Nanobody variants against a RelE/ParE family toxin

The target is an archaeal RelE/ParE family toxin of a type II toxin-antitoxin system.

Target sequence: MEYNLKPTKFFLQQLDELSDAAAELISKKLKLVKDNPFRNKRIKGHSLFLFRIRFADNKKEKRVIYLVDKPDVKILCILDREKEYRDLQKYLGKLGYL

Starting nanobody, numbered sequentially along the chain: EVQLVESGGGLVQPGGSLTLSCAASGFDVVLYYMAWYRQAPGKKRELVAGIRPSLKISYADSVKGRFTISRDNAKNSVYLQMNSLRAEDTAVYYCAARNSFGEDAEEGVPYWGQGTLVTVSS

Modelled complex:
């Protein structure tokens, strides 16, 4: 079963700012998510099916956050490790998921 | 198995219009810098237009105002609308998927199409 990737405008703007190597890595990982969106770690503490893909961009740890809403996978944003859990609620509200 | 398949080339008179299409498979165009290049006989391949994942667009100065690049994520395709065509637009047009987001960066372009010929002639 193949899901439809639905990246947000915010995510796509963030993707533009990554290194070429990180952007290519994310593209490959998202191809795998289309086939099985549950392969990555779920973010607990939400009623939503939120997941994360861990990656590094120039040695800085970051995460892609996505929401599984069958038949779609909504690619919401990229967060830095140090900011992302403090700011996750803010980013969800900004993207219209609150 | 990544593929880029261009179509829509042909013979057109000066001042005419054509729409080029690039159908992609094996990757999602929304996640790549998608670009059109062209190569005229005896010249180096040059960037014509590019569209970033964020929908930021760049054009070569020679085509600004006449050409429009667009992306259809549902069809996994990229288009080049070419209006007010001139003899100097005659070239083979190539679709490319670039992993570099610089406007002139040709290094590291992972995927090229086979090209479609556009001839602008009376």
């Amino acid at each position: 079963m193949e899901y439809n990737l639905k990246p947000t405008k915010f995510f796509l703007q963030q993707l533009d700012e990554l290194s070429d190597a990180a952007a290519e890595l994310i593209s490959k990982k998202l191809k795998l998510v289309k086939d099985n969106p549950f392969r990555n770690k779920r973010i607990k503490g939400h009623s939503l099916f939120l997941f994360r893909i861990r990656f590094a961009d120039n040695k800085k740890e970051k995460r892609v956050i996505y929401l599984v809403d069958k038949p779609d996978v909504k690619i919401l944003c990229i967060l830095d490790r140090e900011k992302e859990y403090r700011d996750l609620q803010k980013y969800l509200g900004k993207l219209g998921y609150l | 198995e990544v593929q880029l398949v261009e179509s829509g080339g042909g013979l057109v008179q000066p001042g005419g219009s054509l729409t080029l299409s690039c159908a992609a498979s094996g990757f999602d165009v929304v996640l790549y810098y998608m670009a059109w290049y062209r190569q005229a006989p005896g010249k180096k391949r040059e960037l014509v237009a590019g569209i970033r994942p964020s929908l930021k667009i760049s054009y070569a100065d020679s085509v600004k105002g006449r050409f429009t690049i667009s992306r259809d994520n549902a069809k996994n395709s990229v288009y080049l609308q070419m209006n007010s065509l001139r003899a100097e637009d005659t070239a083979v047009y190539y679709c490319a998927a670039r992993n570099s987001f610089g406007e002139d960066a040709e290094e590291g372009v992972p995927y090229w199409g086979q090209g479609t010929l556009v001839t602008v002639s009376s």

All structures and outcomes here are computed predictions, and none has been measured.

1. The starting binder has no reliable pose, so its D28 in CDR1 and K56 in CDR2 have no assignable contacts. Does D28R/K56R weaken or strengthen the predicted grip? It weakens it. The mutant cannot be placed with confidence either, so contacts offer no explanation.

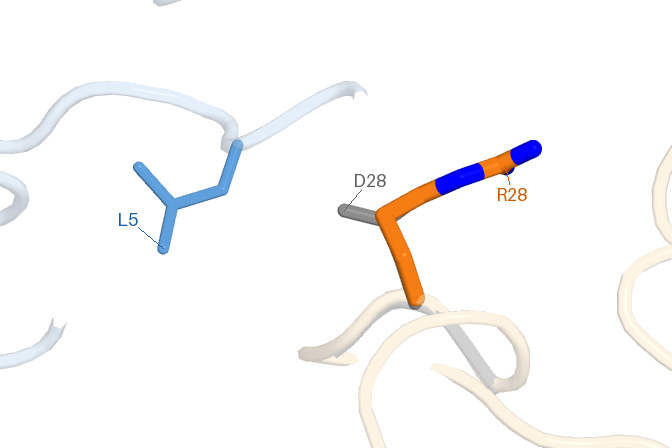
D28R near target L5, with the old binder laid onto the new pose, the old side chain gray, the new one orange and target residues blue. Only one of the repeated predictions is pictured each time, with dashes for its possible hydrogen bonds; the description keeps to bonds found in a majority of the models.

2. Binder F101 in CDR3 likewise has no assignable partner. Would F101S improve, impair or maintain predicted binding? It likely improves it, and this mutant becomes the best design so far. A credible pose appears, with a backbone hydrogen bond between S101 and target D20. A small polar residue may suit this acidic spot better than a bulky ring.

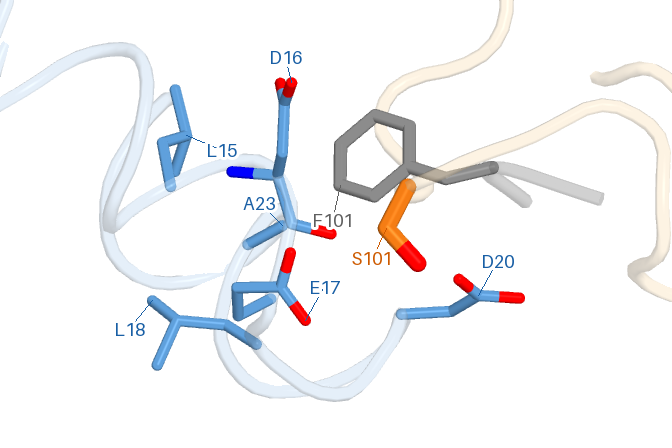
F101S with target D16, E17, D20 and their neighbors.

3. Binder P53 in CDR2 rests against target L12 and L15. Is it true that P53Y would cost predicted binding? Yes, much of it is lost. The pose becomes uncertain, perhaps because tyrosine is too large for the hydrophobic spot that compact proline fills.

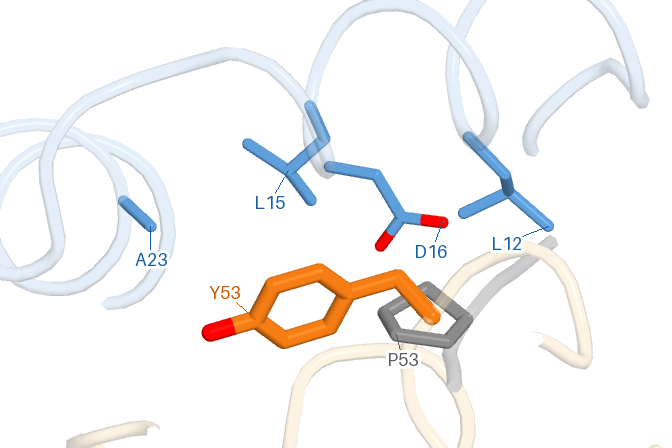
P53Y with target L12, L15, D16 and A23.

4. Binder L31 in CDR1 nestles against target L15 and L30, and binder P53 against target L12 and L15. Does the L31F/P53M mutant lose predicted affinity? Yes, a great deal, and no dependable pose remains. Both replacements are hydrophobic, which suggests a problem of size or shape, though their effects cannot be separated.

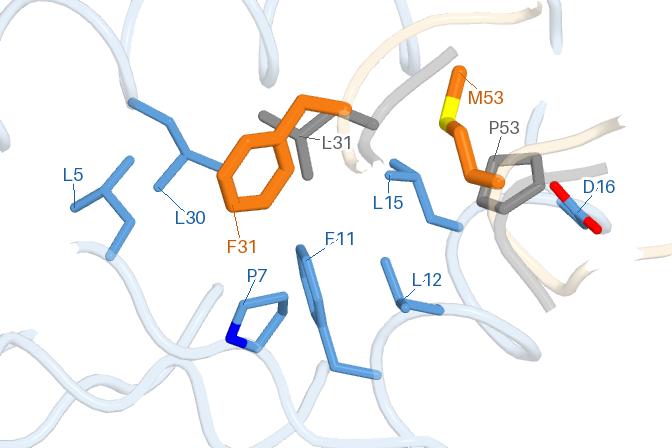
L31F/P53M with target F11, L12, L15, L30 and nearby residues.

5. Binder S54 in CDR2 lies against target Q13 and makes backbone and side-chain hydrogen bonds with target D16. After S54N, does predicted binding go down? Yes, steeply. The binder has no clear placement, possibly because the longer amide cannot reproduce the close fit of serine's hydroxyl to the aspartate.

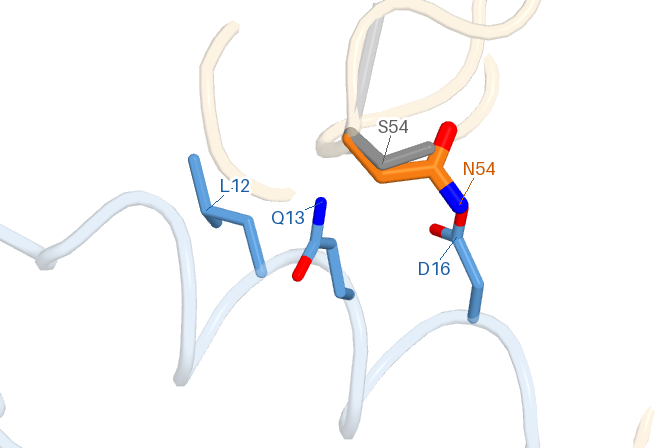
S54N laid onto the earlier design's pose, with target L12, Q13 and D16.

6. Binder G26 in CDR1 only grazes target K31. What would you anticipate from G26D? Essentially no change in predicted binding, so the mutation is not kept. D26 gains a backbone hydrogen bond with target K31, while the one between binder S101 and target D20 disappears. The two changes may cancel.

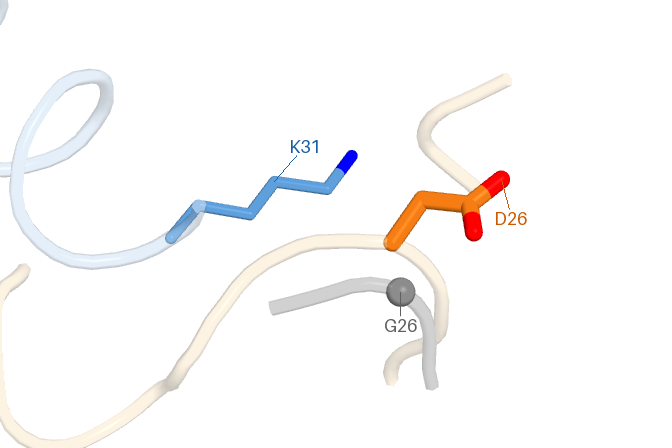
G26D beside target K31.

7. Binder D28 forms a salt bridge with target K34, while binder I57 in CDR2 makes no lasting contact. Does D28T/I57L loosen or tighten the modelled grip? It loosens it greatly, leaving the pose in doubt. Removing the charge that pairs with the lysine is a plausible cause, although I57L may contribute.

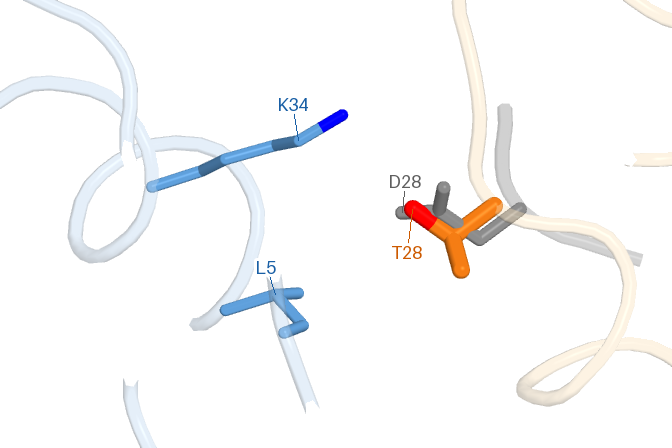
D28T with target L5 and K34.

8. Binder Y32 in CDR1 leans on target S27, and binder S54 hydrogen-bonds to target D16. Would you expect Y32F/S54D to improve, impair or maintain binding? It is predicted to impair it severely, and no trustworthy pose emerges. An aspartate facing target D16 could be repelled, but the loss of tyrosine's hydroxyl may also matter.

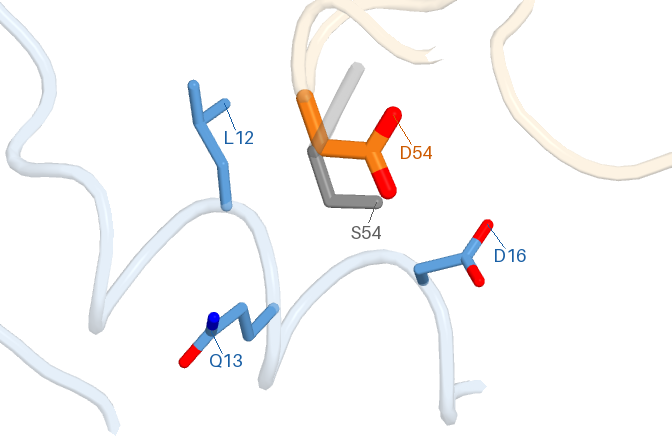
S54D with target L12, Q13 and D16.

9. Binder N99 in CDR3 brushes target D20 and E24, while binder Y32 meets target S27. True or false: would Y32S/N99V cost predicted binding? True, and the loss is large. The pose is unresolved. Removing the aromatic ring may sacrifice packing, and valine offers the nearby acids no side-chain hydrogen bond, so either mutation could be responsible.

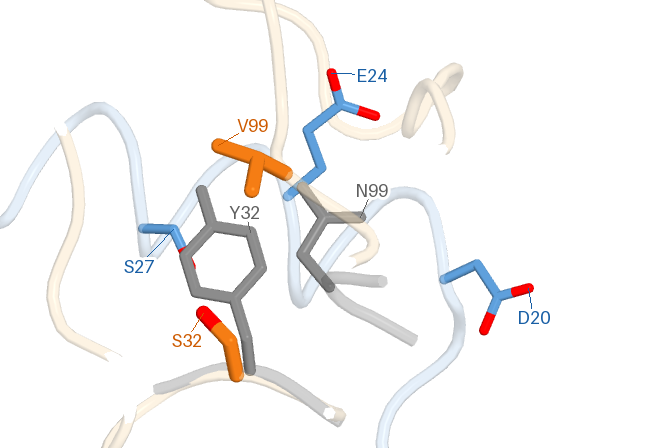
Y32S/N99V laid onto the earlier design's pose, with target D20, E24 and S27.

10. Binder D28 pairs with target K34, and binder N99 has only light contact with target D20 and E24. Does the D28S/N99H mutant lose computed affinity? Yes, by a wide margin, and it cannot be reliably positioned. Serine cannot preserve the salt bridge, but this pair alone does not show which mutation does the harm.

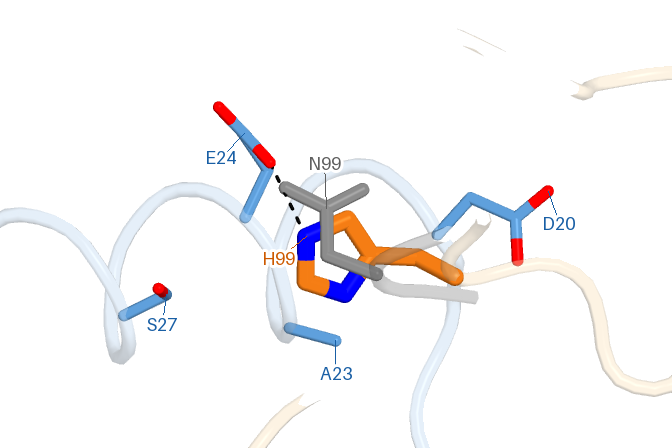
N99H with target D20, A23, E24 and S27.

11. Binder P53 covers target L12 and L15, and binder S54 engages target Q13 and D16. After P53H/S54T, does predicted binding fall? Yes, it falls, and the pose shifts. H53 keeps only target L12, and T54 has no steady partner. Binder R52 gains a salt bridge with target D16 and binder L55 meets target K9, but binder V30 leaves target L12 and binder S101 loses its bond to target D20. The larger side chains may push CDR2 into a less favorable arrangement.

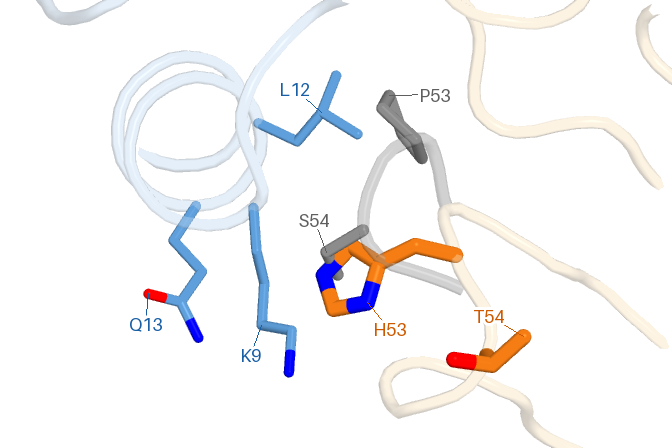
P53H/S54T with target K9, L12 and Q13, the old binder laid onto the new pose.

12. The best design so far still carries only F101S. Its G26 skims target K31, and its N99 skims target D20 and E24. What outcome would you anticipate from G26L/N99H? A large improvement in predicted binding, and both mutations are carried forward. L26 makes a backbone hydrogen bond with target K31. H99 lies across target D20, A23 and E24 and hydrogen-bonds to that glutamate, as binder Y111 now does too. The polar ring probably fills space that asparagine leaves open, which points to D28S as the likelier problem in mutant 10.

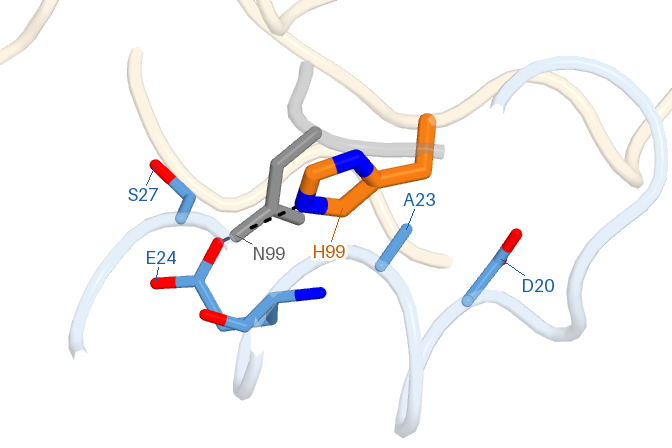
N99H with target D20, A23, E24 and S27.

13. Binder H99 now contacts target D20, A23 and E24. With binder L26 retained, does H99N weaken or strengthen the predicted grip? It weakens it sharply, and the pose is no longer dependable. This reversal isolates histidine's importance: G26L does not deliver the predicted gain without it.

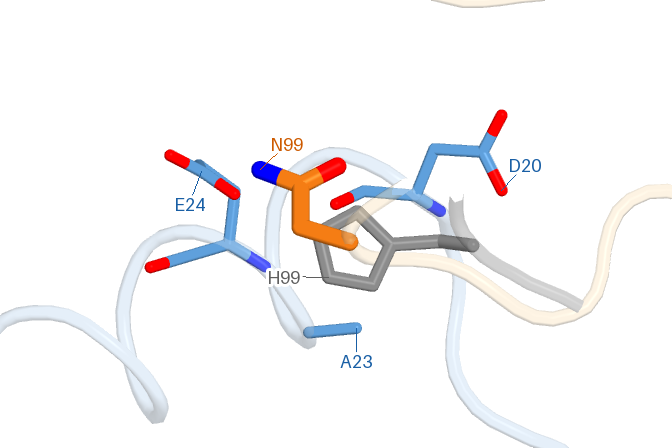
H99N laid onto the earlier design's pose, with target D20, A23 and E24.

14. Binder H99 provides both packing and a hydrogen bond at target E24. Would H99L improve, impair or maintain modelled binding? It likely impairs it greatly. L99 touches only target E24, and binder Y32 loses a hydrogen bond to that residue. Since leucine and asparagine both fall short, the site seems to favor a flat ring and polarity together.

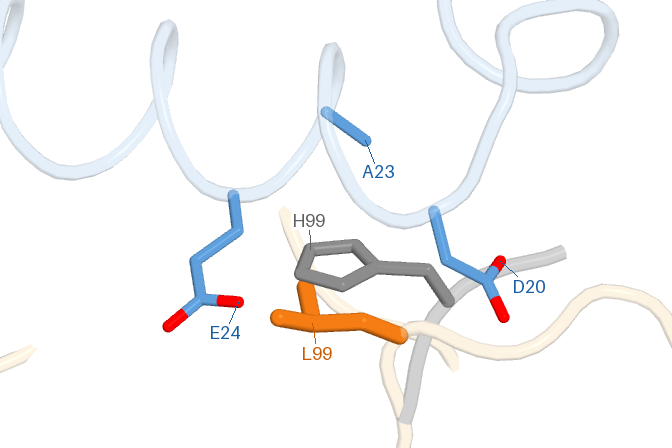
H99L with target D20, A23 and E24.

15. Binder P110 in CDR3 has no persistent contact with the target. Is it true that P110K would cost predicted binding? No, it gains binding in the model and becomes the best design so far. K110 just reaches target E24, while binder Y111 loses its hydrogen bond there. A positive charge near the acidic patch may help, but the contacts alone do not explain the gain.

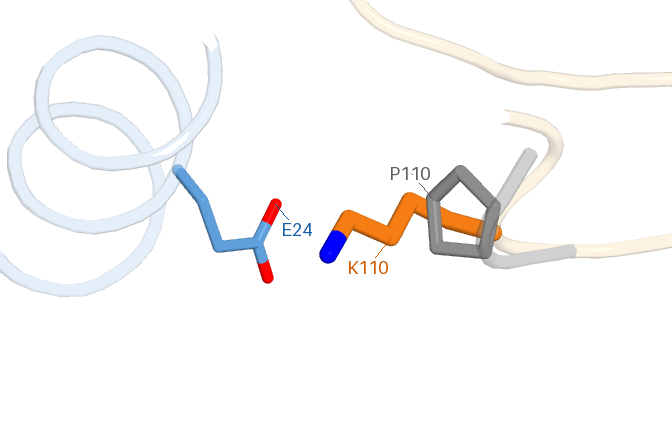
P110K near target E24.

16. Binder D28 holds its salt bridge with target K34, and binder R52 in CDR2 lies against target D16. Does the D28S/R52S mutant lose predicted affinity? Yes, heavily. S28 has no stable contact, although S52 hydrogen-bonds to target D16 and binder S54 picks up target L12. Binder Y32 loses target E24 and S27, and binder H99 loses target D20. The missing salt bridge fits mutants 7 and 10, though D28 is never changed alone.

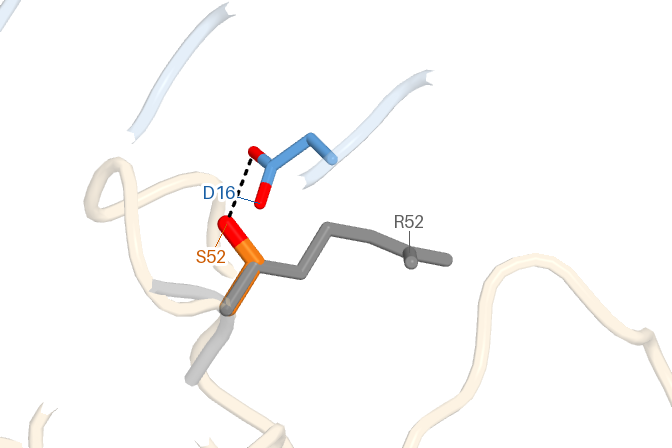
R52S beside target D16.

The best design overall is mutant 15, G26L/N99H/F101S/P110K, which has a confident modelled interface and is predicted to bind far better than the start.

Its sequence: EVQLVESGGGLVQPGGSLTLSCAASLFDVVLYYMAWYRQAPGKKRELVAGIRPSLKISYADSVKGRFTISRDNAKNSVYLQMNSLRAEDTAVYYCAARHSSGEDAEEGVKYWGQGTLVTVSS

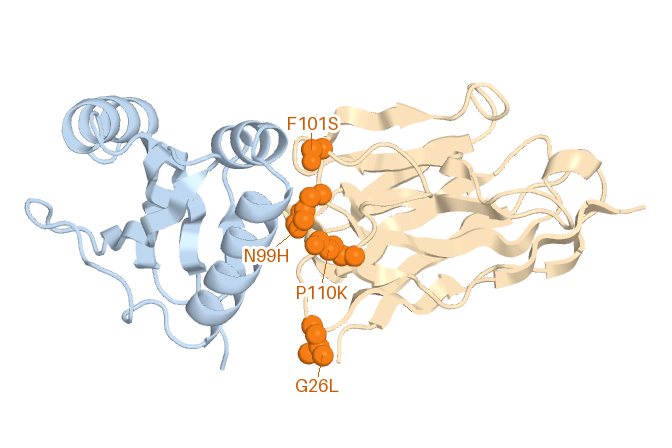
The whole final complex, with the target pale blue, the binder pale orange and the side chains that differ from the start as orange spheres.

The predictions favor a binder that matches both the acidic and the hydrophobic parts of the target's helical surface. Around target D20, A23 and E24, they favor histidine at binder position 99 and a small polar serine at 101, with binder Y32 reaching target E24 and S27. Lysine at binder position 110 helps for less certain reasons. The hydrophobic patch of target L12, L15 and L30 is met by the modest nonpolar side chains of binder V30, L31 and P53.

Target D16 appears to want a small hydrogen-bonding partner, binder S54, supported by binder R52 and S100. Target K34 appears to want an acid at binder position 28. Binder position 26 bonds to target K31 through the backbone, and no particular need for leucine is established. The predictions argue against enlarging binder positions 53 or 54, replacing H99 with asparagine or leucine, and making combinations that remove the charge of D28.